Target, a segment of human carboxypeptidase Z (CPZ): NPAGECHRPPAADSATCVDLQLRTCSDAAYNHTTFPNLLQHRSWEVVEASSEYILLSVLHQLLEGQCNPDLRLLGCAVLAPRCEGGWVRRPCRHICEGLREVCQPAFDAIDMAWPYFLDCHRYFTREDEGCYDP

Starting binder, a nanobody (VHH): QVQLQESGGGLVQPGGSLRLSCAASGFTFDDYGMSWVRQAPGEGREWVSSIKSSGGATWYADSVKGRFTIARDNVKNTLYLLMDSLKSDDTAVYYCAKPHSKGRWYPKDYWGQGTQVTVSS

In silico complex, binder last:
């Protein structure tokens, strides 16, 4: 029985994978996510009413052609994290850090701080811990 | 306690106009930027417009630019949304929103009960 003893990579969270149903994230490279998400939202209704979701809308429209879609997709990786084979994949920290550096002038221009829910050290993991590129 | 109460919604024909108001209390209104957000049935909440605490800068979603005007009266502690050239796509519950921290203008944390705007074809 090749499936009888499996060794799992560290840093993956066990989860029930569900269809990704967040329209703003329809162009994500994956089709499945899980609840609770990385912000502990428990349903699409909660996500779609959240301040974090609304802030992504603000950023998408005000920073169009500068940092998007990369910034929007980074937010999608937090609100609708990739779920694969019963496990949550966390987005890569270095992608978050790189985007923050590149986008900082655009945020300064609209007098807006980097979003609190895109904290690169809280929600994003290192490459050696099995992260993915959102 | 922070209180936000929206009013001024109603039924209007396409091309019509409405003025929404948001009465604010329980905080120093002129220390905070304010926002309008809306939610159509079956949709997520959508940012509409924001205004700095002083009224010196405003921002609008692409879908409403040129048709909606955000304004504030810091003497009356009231936020406004002047909506012109209304379309059926503007049908939604409209909420005013206050950020948690002074100096911010984008929505977070505090929401009113909402006022319904219906644009019937």
């Amino acid at each position: 029985n090749p499936a009888g003893e499996c060794h799992r990579p560290p840093a993956a969270d066990s989860a029930t994978c569900v269809d990704l149903q967040l329209r703003t994230c329809s162009d994500a490279a994956y089709n499945h996510t899980t609840f609770p998400n990385l912000l502990q939202h428990r349903s699409w209704e909660v996500v779609e009413a959240s301040s974090e979701y609304i802030l992504l809308s603000v950023l998408h429209q005000l920073l169009e052609g500068q940092c998007n879609p990369d910034l929007r997709l980074l937010g999608c990786a937090v609100l609708a994290p990739r779920c694969e084979g019963g496990w949550v994949r966390r987005p890569c920290r270095h992608i978050c850090e790189g985007l923050r550096e590149v986008c900082q002038p655009a945020f300064d221009a609209i007098d807006m701080a980097w979003p609190y829910f895109l904290d690169c050290h809280r929600y994003f993991t290192r490459e050696d811990e099995g992260c993915y590129d959102p | 306690q922070v209180q936000l109460q929206e009013s001024g919604g109603g039924l209007v024909q396409p091309g019509g106009s409405l003025r929404l108001s948001c009465a604010a209390s329980g905080f120093t209104f002129d220390d905070y930027g304010m926002s309008w957000v809306r939610q159509a049935p079956g949709e997520g909440r959508e940012w509409v417009s924001s205004i700095k605490s002083s009224g010196g800068a405003t921002w609008y979603a692409d879908s409403v630019k040129g048709r909606f005007t955000i304004a504030r009266d810091n003497v009356k502690n009231t936020l406004y949304l002047l909506m012109d050239s209304l379309k059926s796509d503007d049908t939604a519950v409209y909420y005013c929103a206050k950020p948690h921290s002074k100096g911010r203008w984008y929505p977070k944390d505090y929401w009113g009960q909402g006022t319904q705007v219906t644009v019937s074809s």

The site on CPZ combined a largely hydrophobic helical face (Ser51, Ile54, Leu55, Val58, Gln61 and Leu62) with Ile110, at the end of another helix, and the loop from Asp111 to Phe117. Residues are numbered sequentially along each chain, without an antibody numbering scheme. All structures and outcomes here came from computation rather than measurement.

In the starting model, the binder's CDR3 laid Trp105, Tyr106, Pro107 and Lys108 across this site. From CDR2, Lys52 paired with target Asp111 and Trp59 rested on target Leu62. Framework residues, including Val37, Arg45 and Trp47, also met the helical face. Each variant was compared with the parent sequence, meaning the best design up to that point.

## Variant 1: Tyr106 to Ile

The binder's Tyr106, in CDR3, lay against target Leu55 and Met112. The predicted binding outcome for Tyr106 to Ile, compared with the parent sequence, was a loss, and Tyr stayed.

The variant could not be placed reliably on CPZ, so its contacts were unknown. Ile is hydrophobic but shorter than Tyr and branched near the backbone, which suggested that hydrophobicity alone was not enough here.

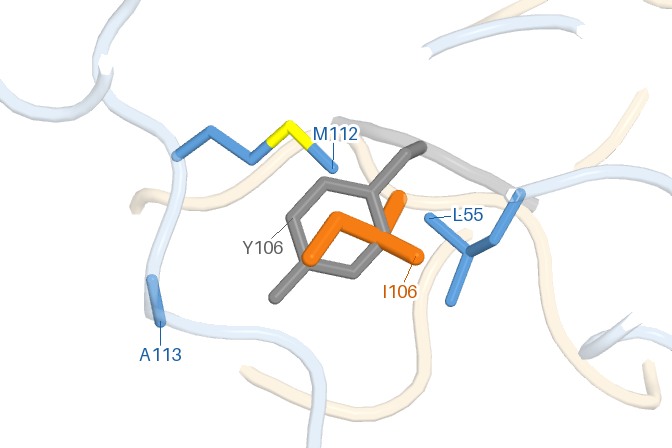
Binder Tyr106 to Ile, with the old side chain in gray, the new one in orange, and target Leu55, Met112 and Ala113 in blue. Throughout, dashed lines are the polar contacts of just the one model drawn; a bond that most other predictions lack is treated as absent in the text.

## Variant 2: Tyr106 to Trp

Tyr106 to Trp put a larger ring system at the same binder position, beside target Leu55 and Met112. The modelled hold on the target was neither clearly tighter nor looser, and the mutation was not kept.

Trp retained both contacts and also reached target Ile54 and Val58, while binder Trp47 lost touch with target Gln61. A large aromatic seemed to be tolerated, though the cost of accommodating it may have offset the extra packing.

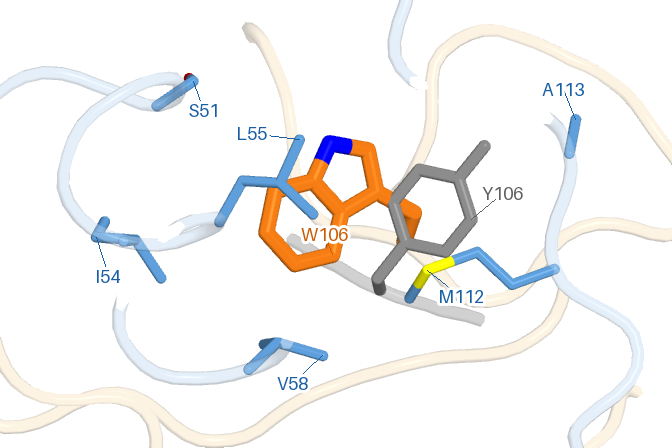
Binder Tyr106 to Trp, shown with target Ile54, Leu55, Val58 and Met112.

## Variant 3: Tyr106 to Phe

Tyr106 to Phe removed only the hydroxyl from the binder ring that touched target Leu55 and Met112. The predicted change in binding was an increase, and this variant became the parent sequence.

Phe kept those partners and added target Ser51 and Val58. A plain ring probably suited this nonpolar patch because a hydroxyl is costly to bury without a hydrogen-bond partner. The gain came even though binder Trp105 lost its hydrogen bond to the target Asp111 backbone and binder Asp62 came near the like charge of target Glu64.

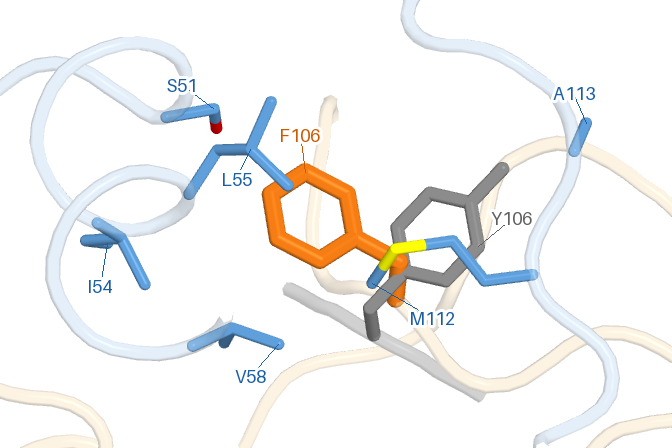
Binder Tyr106 to Phe, shown with target Ser51, Leu55, Val58 and Met112.

## Variant 4: Trp105 to Met

In CDR3, Trp105 sat against target Val58, Leu62 and Met112 and hydrogen-bonded to the backbone of target Ile110. With Trp105 to Met, the binder's predicted hold loosened sharply, and the parent sequence stood.

No dependable model of the complex emerged. Met offers hydrophobic surface but has neither the broad face of the indole nor its NH donor, and either absence could have mattered.

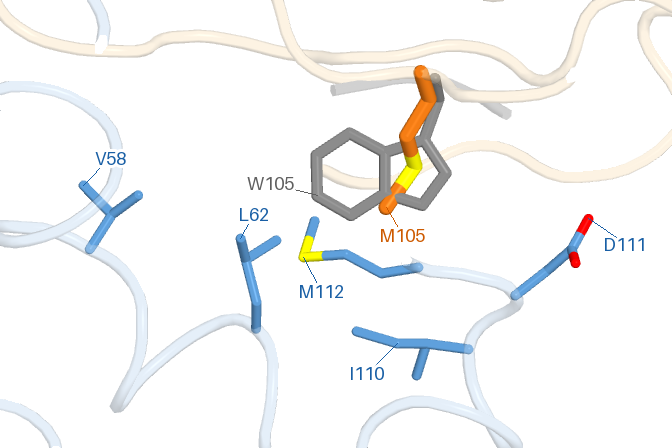
Binder Trp105 to Met, shown with target Val58, Leu62, Ile110 and Met112.

## Variant 5: Trp105 to Leu

Trp105 to Leu put a compact, branched side chain in place of the binder indole that spanned target Val58, Leu62, Ile110 and Met112. Against the parent sequence, the computed binding outcome was a large loss, so Trp remained.

The binder's placement was again uncertain. Together with the Met result, this suggested that an aliphatic side chain could not stand in for a ring that both packed and donated a hydrogen bond.

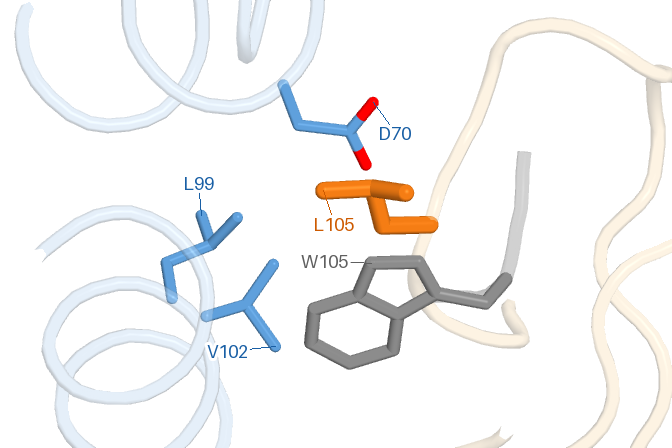
Binder Trp105 to Leu, with the old binder overlaid on the new pose and target Asp70, Leu99 and Val102 drawn.

## Variant 6: Lys52 to Thr and Arg104 to Thr

The binder's Lys52, in CDR2, formed a salt bridge with target Asp111, while Arg104, in CDR3, only grazed target Asp111, Met112 and Ala113. Both became Thr. The predicted effect was probably a looser hold, and neither mutation was carried forward.

Neither Thr made a lasting contact. Binder Lys108 gained a hydrogen bond to target Tyr116, but binder Val37 left target Ile54, and binder Arg45 lost target Glu48 and Ala49. Giving up a salt bridge for little in return may have hurt, although the two mutations were not tested separately.

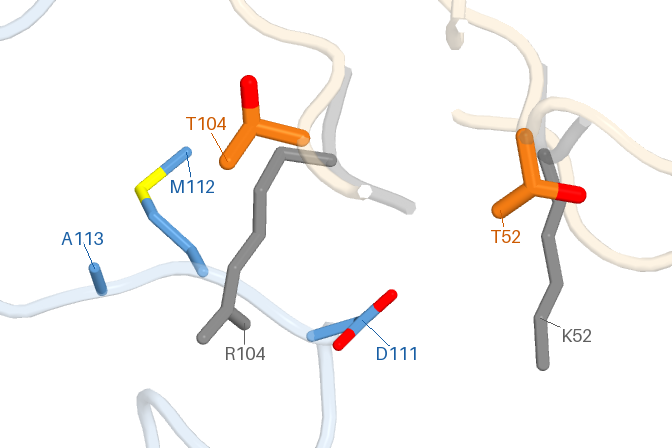
Binder Arg104 to Thr and Lys52 to Thr, shown with target Asp111, Met112 and Ala113.

## Variant 7: Pro107 to Ser

In the parent sequence, the backbone of CDR3 residue Pro107 hydrogen-bonded to target Ser51. For Pro107 to Ser, the predicted change in binding was a large decrease, and Pro was retained.

The variant had no trustworthy bound position. Ser could in principle make the same backbone bond, so that contact did not explain the result. Proline's rigidity may have held the neighbouring aromatic residues in place.

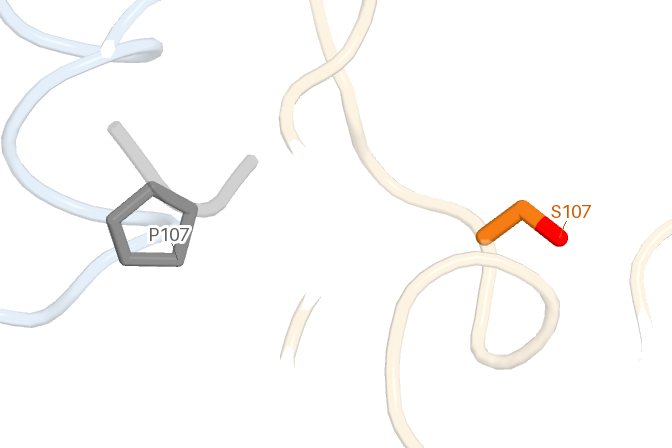
Binder Pro107 to Ser, with the old binder overlaid on the new pose.

## Variant 8: Lys52 to Ser and Arg104 to Tyr

Binder Lys52 still paired with target Asp111, and binder Arg104 still brushed the target loop from Asp111 to Ala113. With Lys52 to Ser and Arg104 to Tyr, the modelled hold tightened, and both mutations entered the parent sequence.

Ser52 had no stable partner, but Tyr104 settled against target Leu55, Met112, Pro115 and Tyr116. Binder Gly103 gained a backbone-to-backbone hydrogen bond with target Ala113, and binder Phe106 reached target Leu62. The salt bridge and framework contacts lost in the double Thr variant were lost here too. That made the new ring's packing a plausible source of the gain, though its contribution was not isolated from that of Ser52.

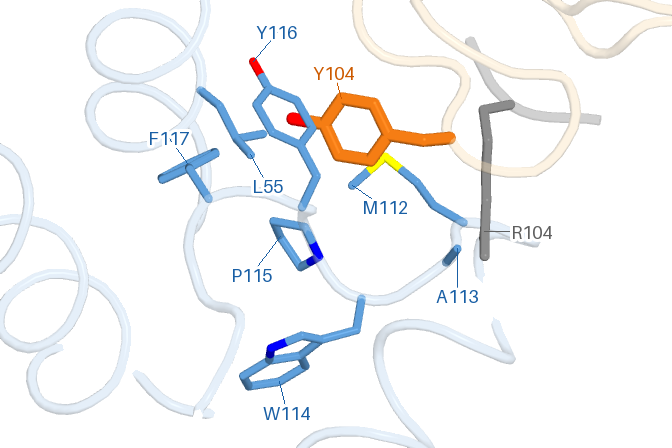
Binder Arg104 to Tyr, with the old binder overlaid on the new pose and target Leu55, Met112, Ala113, Pro115 and Tyr116 drawn.

## Variant 9: Trp59 to Lys

The binder's Trp59, in CDR2, now rested on target Ile110. The expected binding outcome for Trp59 to Lys, relative to the parent sequence, was a heavy loss, and the mutation was dropped.

The complex was too uncertain to show new contacts. A flexible, charged side chain was probably a poor substitute for a broad ring covering a hydrophobic residue.

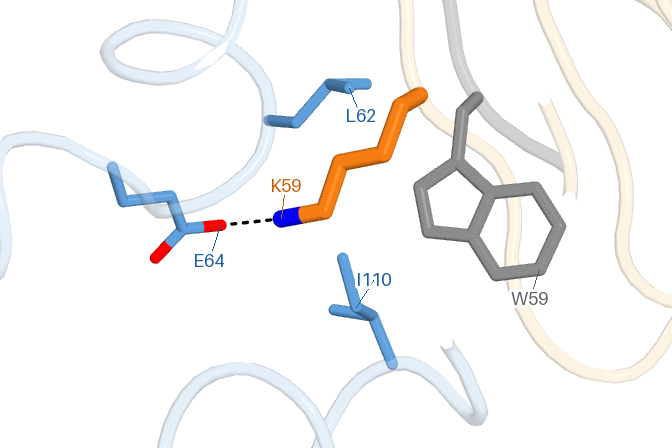
Binder Trp59 to Lys, shown with target Leu62, Glu64 and Ile110.

## Variant 10: Phe106 to Leu

Phe106 to Leu replaced the binder ring then touching target Ile54, Leu55, Val58 and Leu62. The computed effect was a far looser hold, and Phe stayed.

No reliable bound arrangement was found. As with Ile earlier, an aliphatic residue fell short, suggesting that this patch favored the reach and flat face of an aromatic ring.

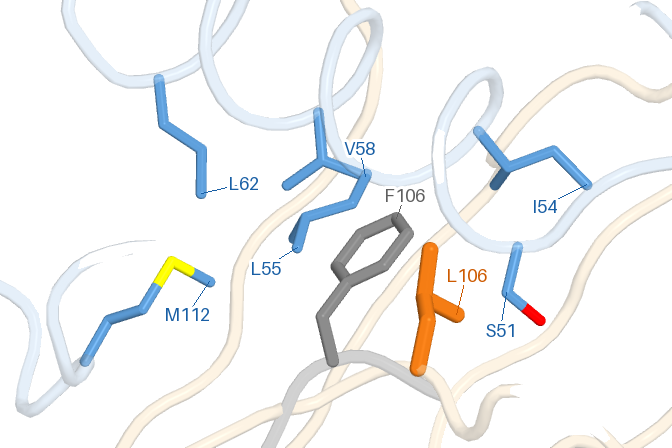
Binder Phe106 to Leu, shown with target Ile54, Leu55, Val58 and Leu62.

## Variant 11: Ala57 to Arg and Lys108 to Trp

The binder's Ala57, in CDR2, had no consistent contact with CPZ, while Lys108, in CDR3, lay against target Tyr116. For Ala57 to Arg together with Lys108 to Trp, predicted binding increased, and the pair was carried forward.

The binder shifted on the site. Its Arg57 formed a salt bridge with target Asp111, and its Trp108 covered target Ser51 and Ile54. Binder Trp59 and Tyr104 both gained contact with target Asp111. Tyr104 also traded target Leu55 and Pro115 for Ala113, and binder Gly103 lost its backbone hydrogen bond. Restored charge pairing and added cover on the helix may both have helped, but the credit could not be divided.

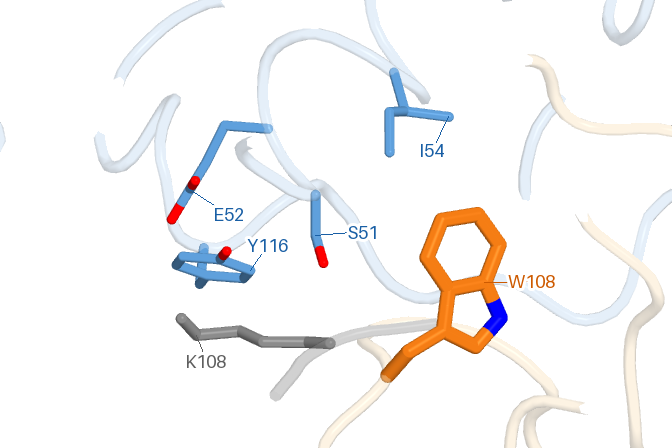
Binder Lys108 to Trp, shown with target Ser51, Glu52, Ile54 and Tyr116.

## Variant 12: Tyr104 to Asp and Trp105 to Tyr

Binder Tyr104 lay along target Asp111, Met112 and Ala113. Its neighbour Trp105 touched target Leu62 and Met112 and hydrogen-bonded to the target Ile110 backbone. With Tyr104 to Asp and Trp105 to Tyr, the predicted hold loosened greatly, and neither was kept.

The variant could not be positioned with confidence. The new Asp may have been repelled by target Asp111, and Tyr may have failed to match the indole's shape and bonding geometry. Either mutation, or both, could have been responsible.

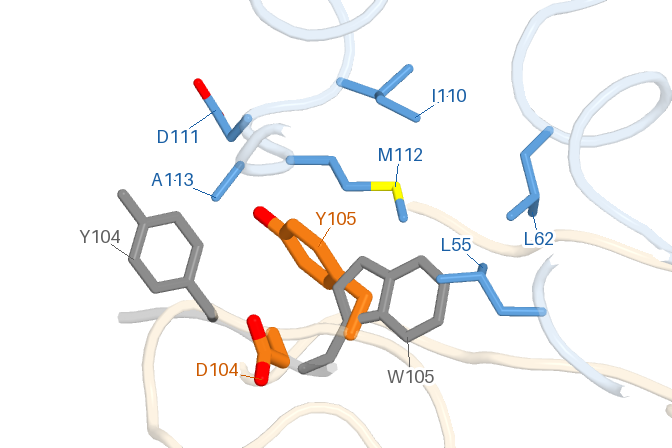
Binder Trp105 to Tyr and Tyr104 to Asp, shown with target Leu62, Ile110, Asp111, Met112 and Ala113.

## Variant 13: Trp105 to Leu

Trp105 to Leu was tried in the updated parent sequence, where the binder's indole met target Leu62, Met112 and the Ile110 backbone. The predicted binding outcome was a large loss, and Trp was retained.

Once more there was no credible model to inspect. The mutations adopted since the earlier Leu variant had apparently not reduced the dependence on this indole.

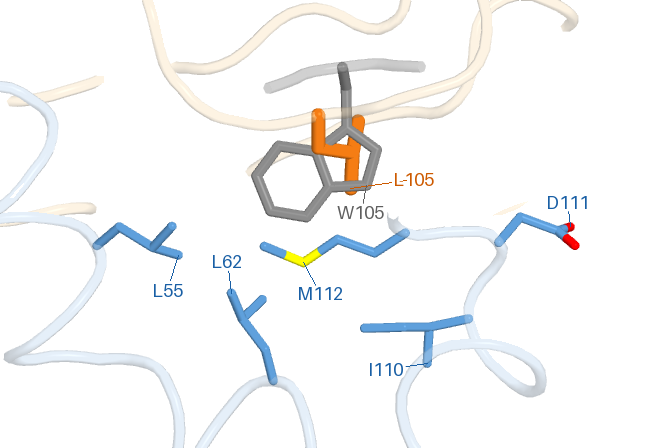
Binder Trp105 to Leu, shown with target Leu55, Leu62, Ile110 and Met112.

## Variant 14: Ser52 to His and Phe106 to Met

Binder Ser52 only skimmed target Asp111, whereas binder Phe106 nestled among target Ser51, Leu55, Met112, Tyr116 and Phe117. The mutations were Ser52 to His and Phe106 to Met. Their modelled effect was a looser hold, leaving the parent sequence unchanged.

His52 found no regular partner, and Met106 kept only target Ser51 and Leu55. Binder Tyr104 lost target Asp111 and Met112, and binder Trp59 stopped packing against target Ile110. New hydrogen bonds from binder Arg57 and Trp59 to the target Ile110 backbone, and a salt bridge from binder Glu43 to target Arg23, did not make up the difference. Reduced aromatic packing was a likely cause, consistent with the other variants at position 106, but His52 could also have contributed.

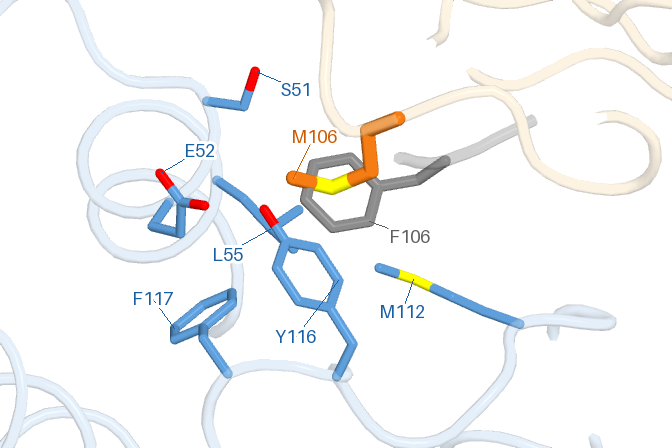
Binder Phe106 to Met, shown with target Ser51, Leu55, Met112, Tyr116 and Phe117.

## The resulting design and what the site favored

The best design overall was variant 11: QVQLQESGGGLVQPGGSLRLSCAASGFTFDDYGMSWVRQAPGEGREWVSSISSSGGRTWYADSVKGRFTIARDNVKNTLYLLMDSLKSDDTAVYYCAKPHSKGYWFPWDYWGQGTQVTVSS

It carried Lys52 to Ser, Ala57 to Arg, Arg104 to Tyr, Tyr106 to Phe and Lys108 to Trp. Its predicted binding was far better than that of the start, and its interface was modelled with confidence.

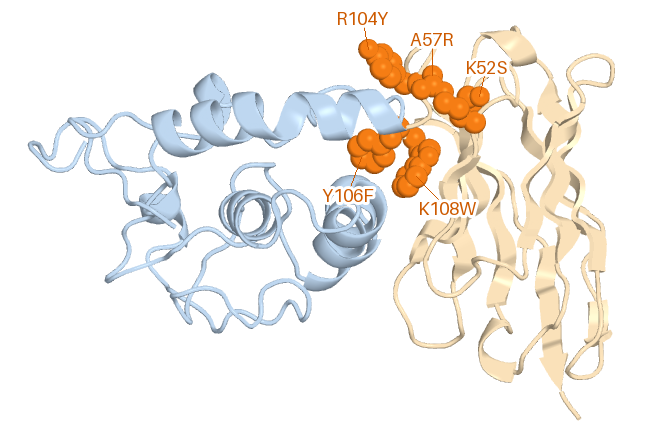
The whole final complex, with the target in pale blue, the binder in pale orange and side chains that differ from the start as orange spheres.

The predictions favored an aromatic CDR3 bridging the target's hydrophobic helix and the loop around Met112. The clearest evidence was for binder Trp105, which combined packing with a hydrogen bond to the target Ile110 backbone, and for a ring at binder position 106, preferably Phe. They also favored keeping binder Pro107, probably for loop shape, and binder Trp59 over target Ile110. Framework Arg45, Trp47 and Asp62 touched the helix but were never varied.

With less certainty, because the mutations came in pairs, the predictions favored a binder with Tyr104 on the target loop, Trp108 on the helix and Arg57 as a positive partner for target Asp111, alongside a small Ser at binder position 52. They argued against aliphatic replacements at binder positions 105 and 106, Lys at 59, Ser at 107, and Asp104 combined with Tyr105. At this site, ring shape appeared to matter more than hydrophobicity alone.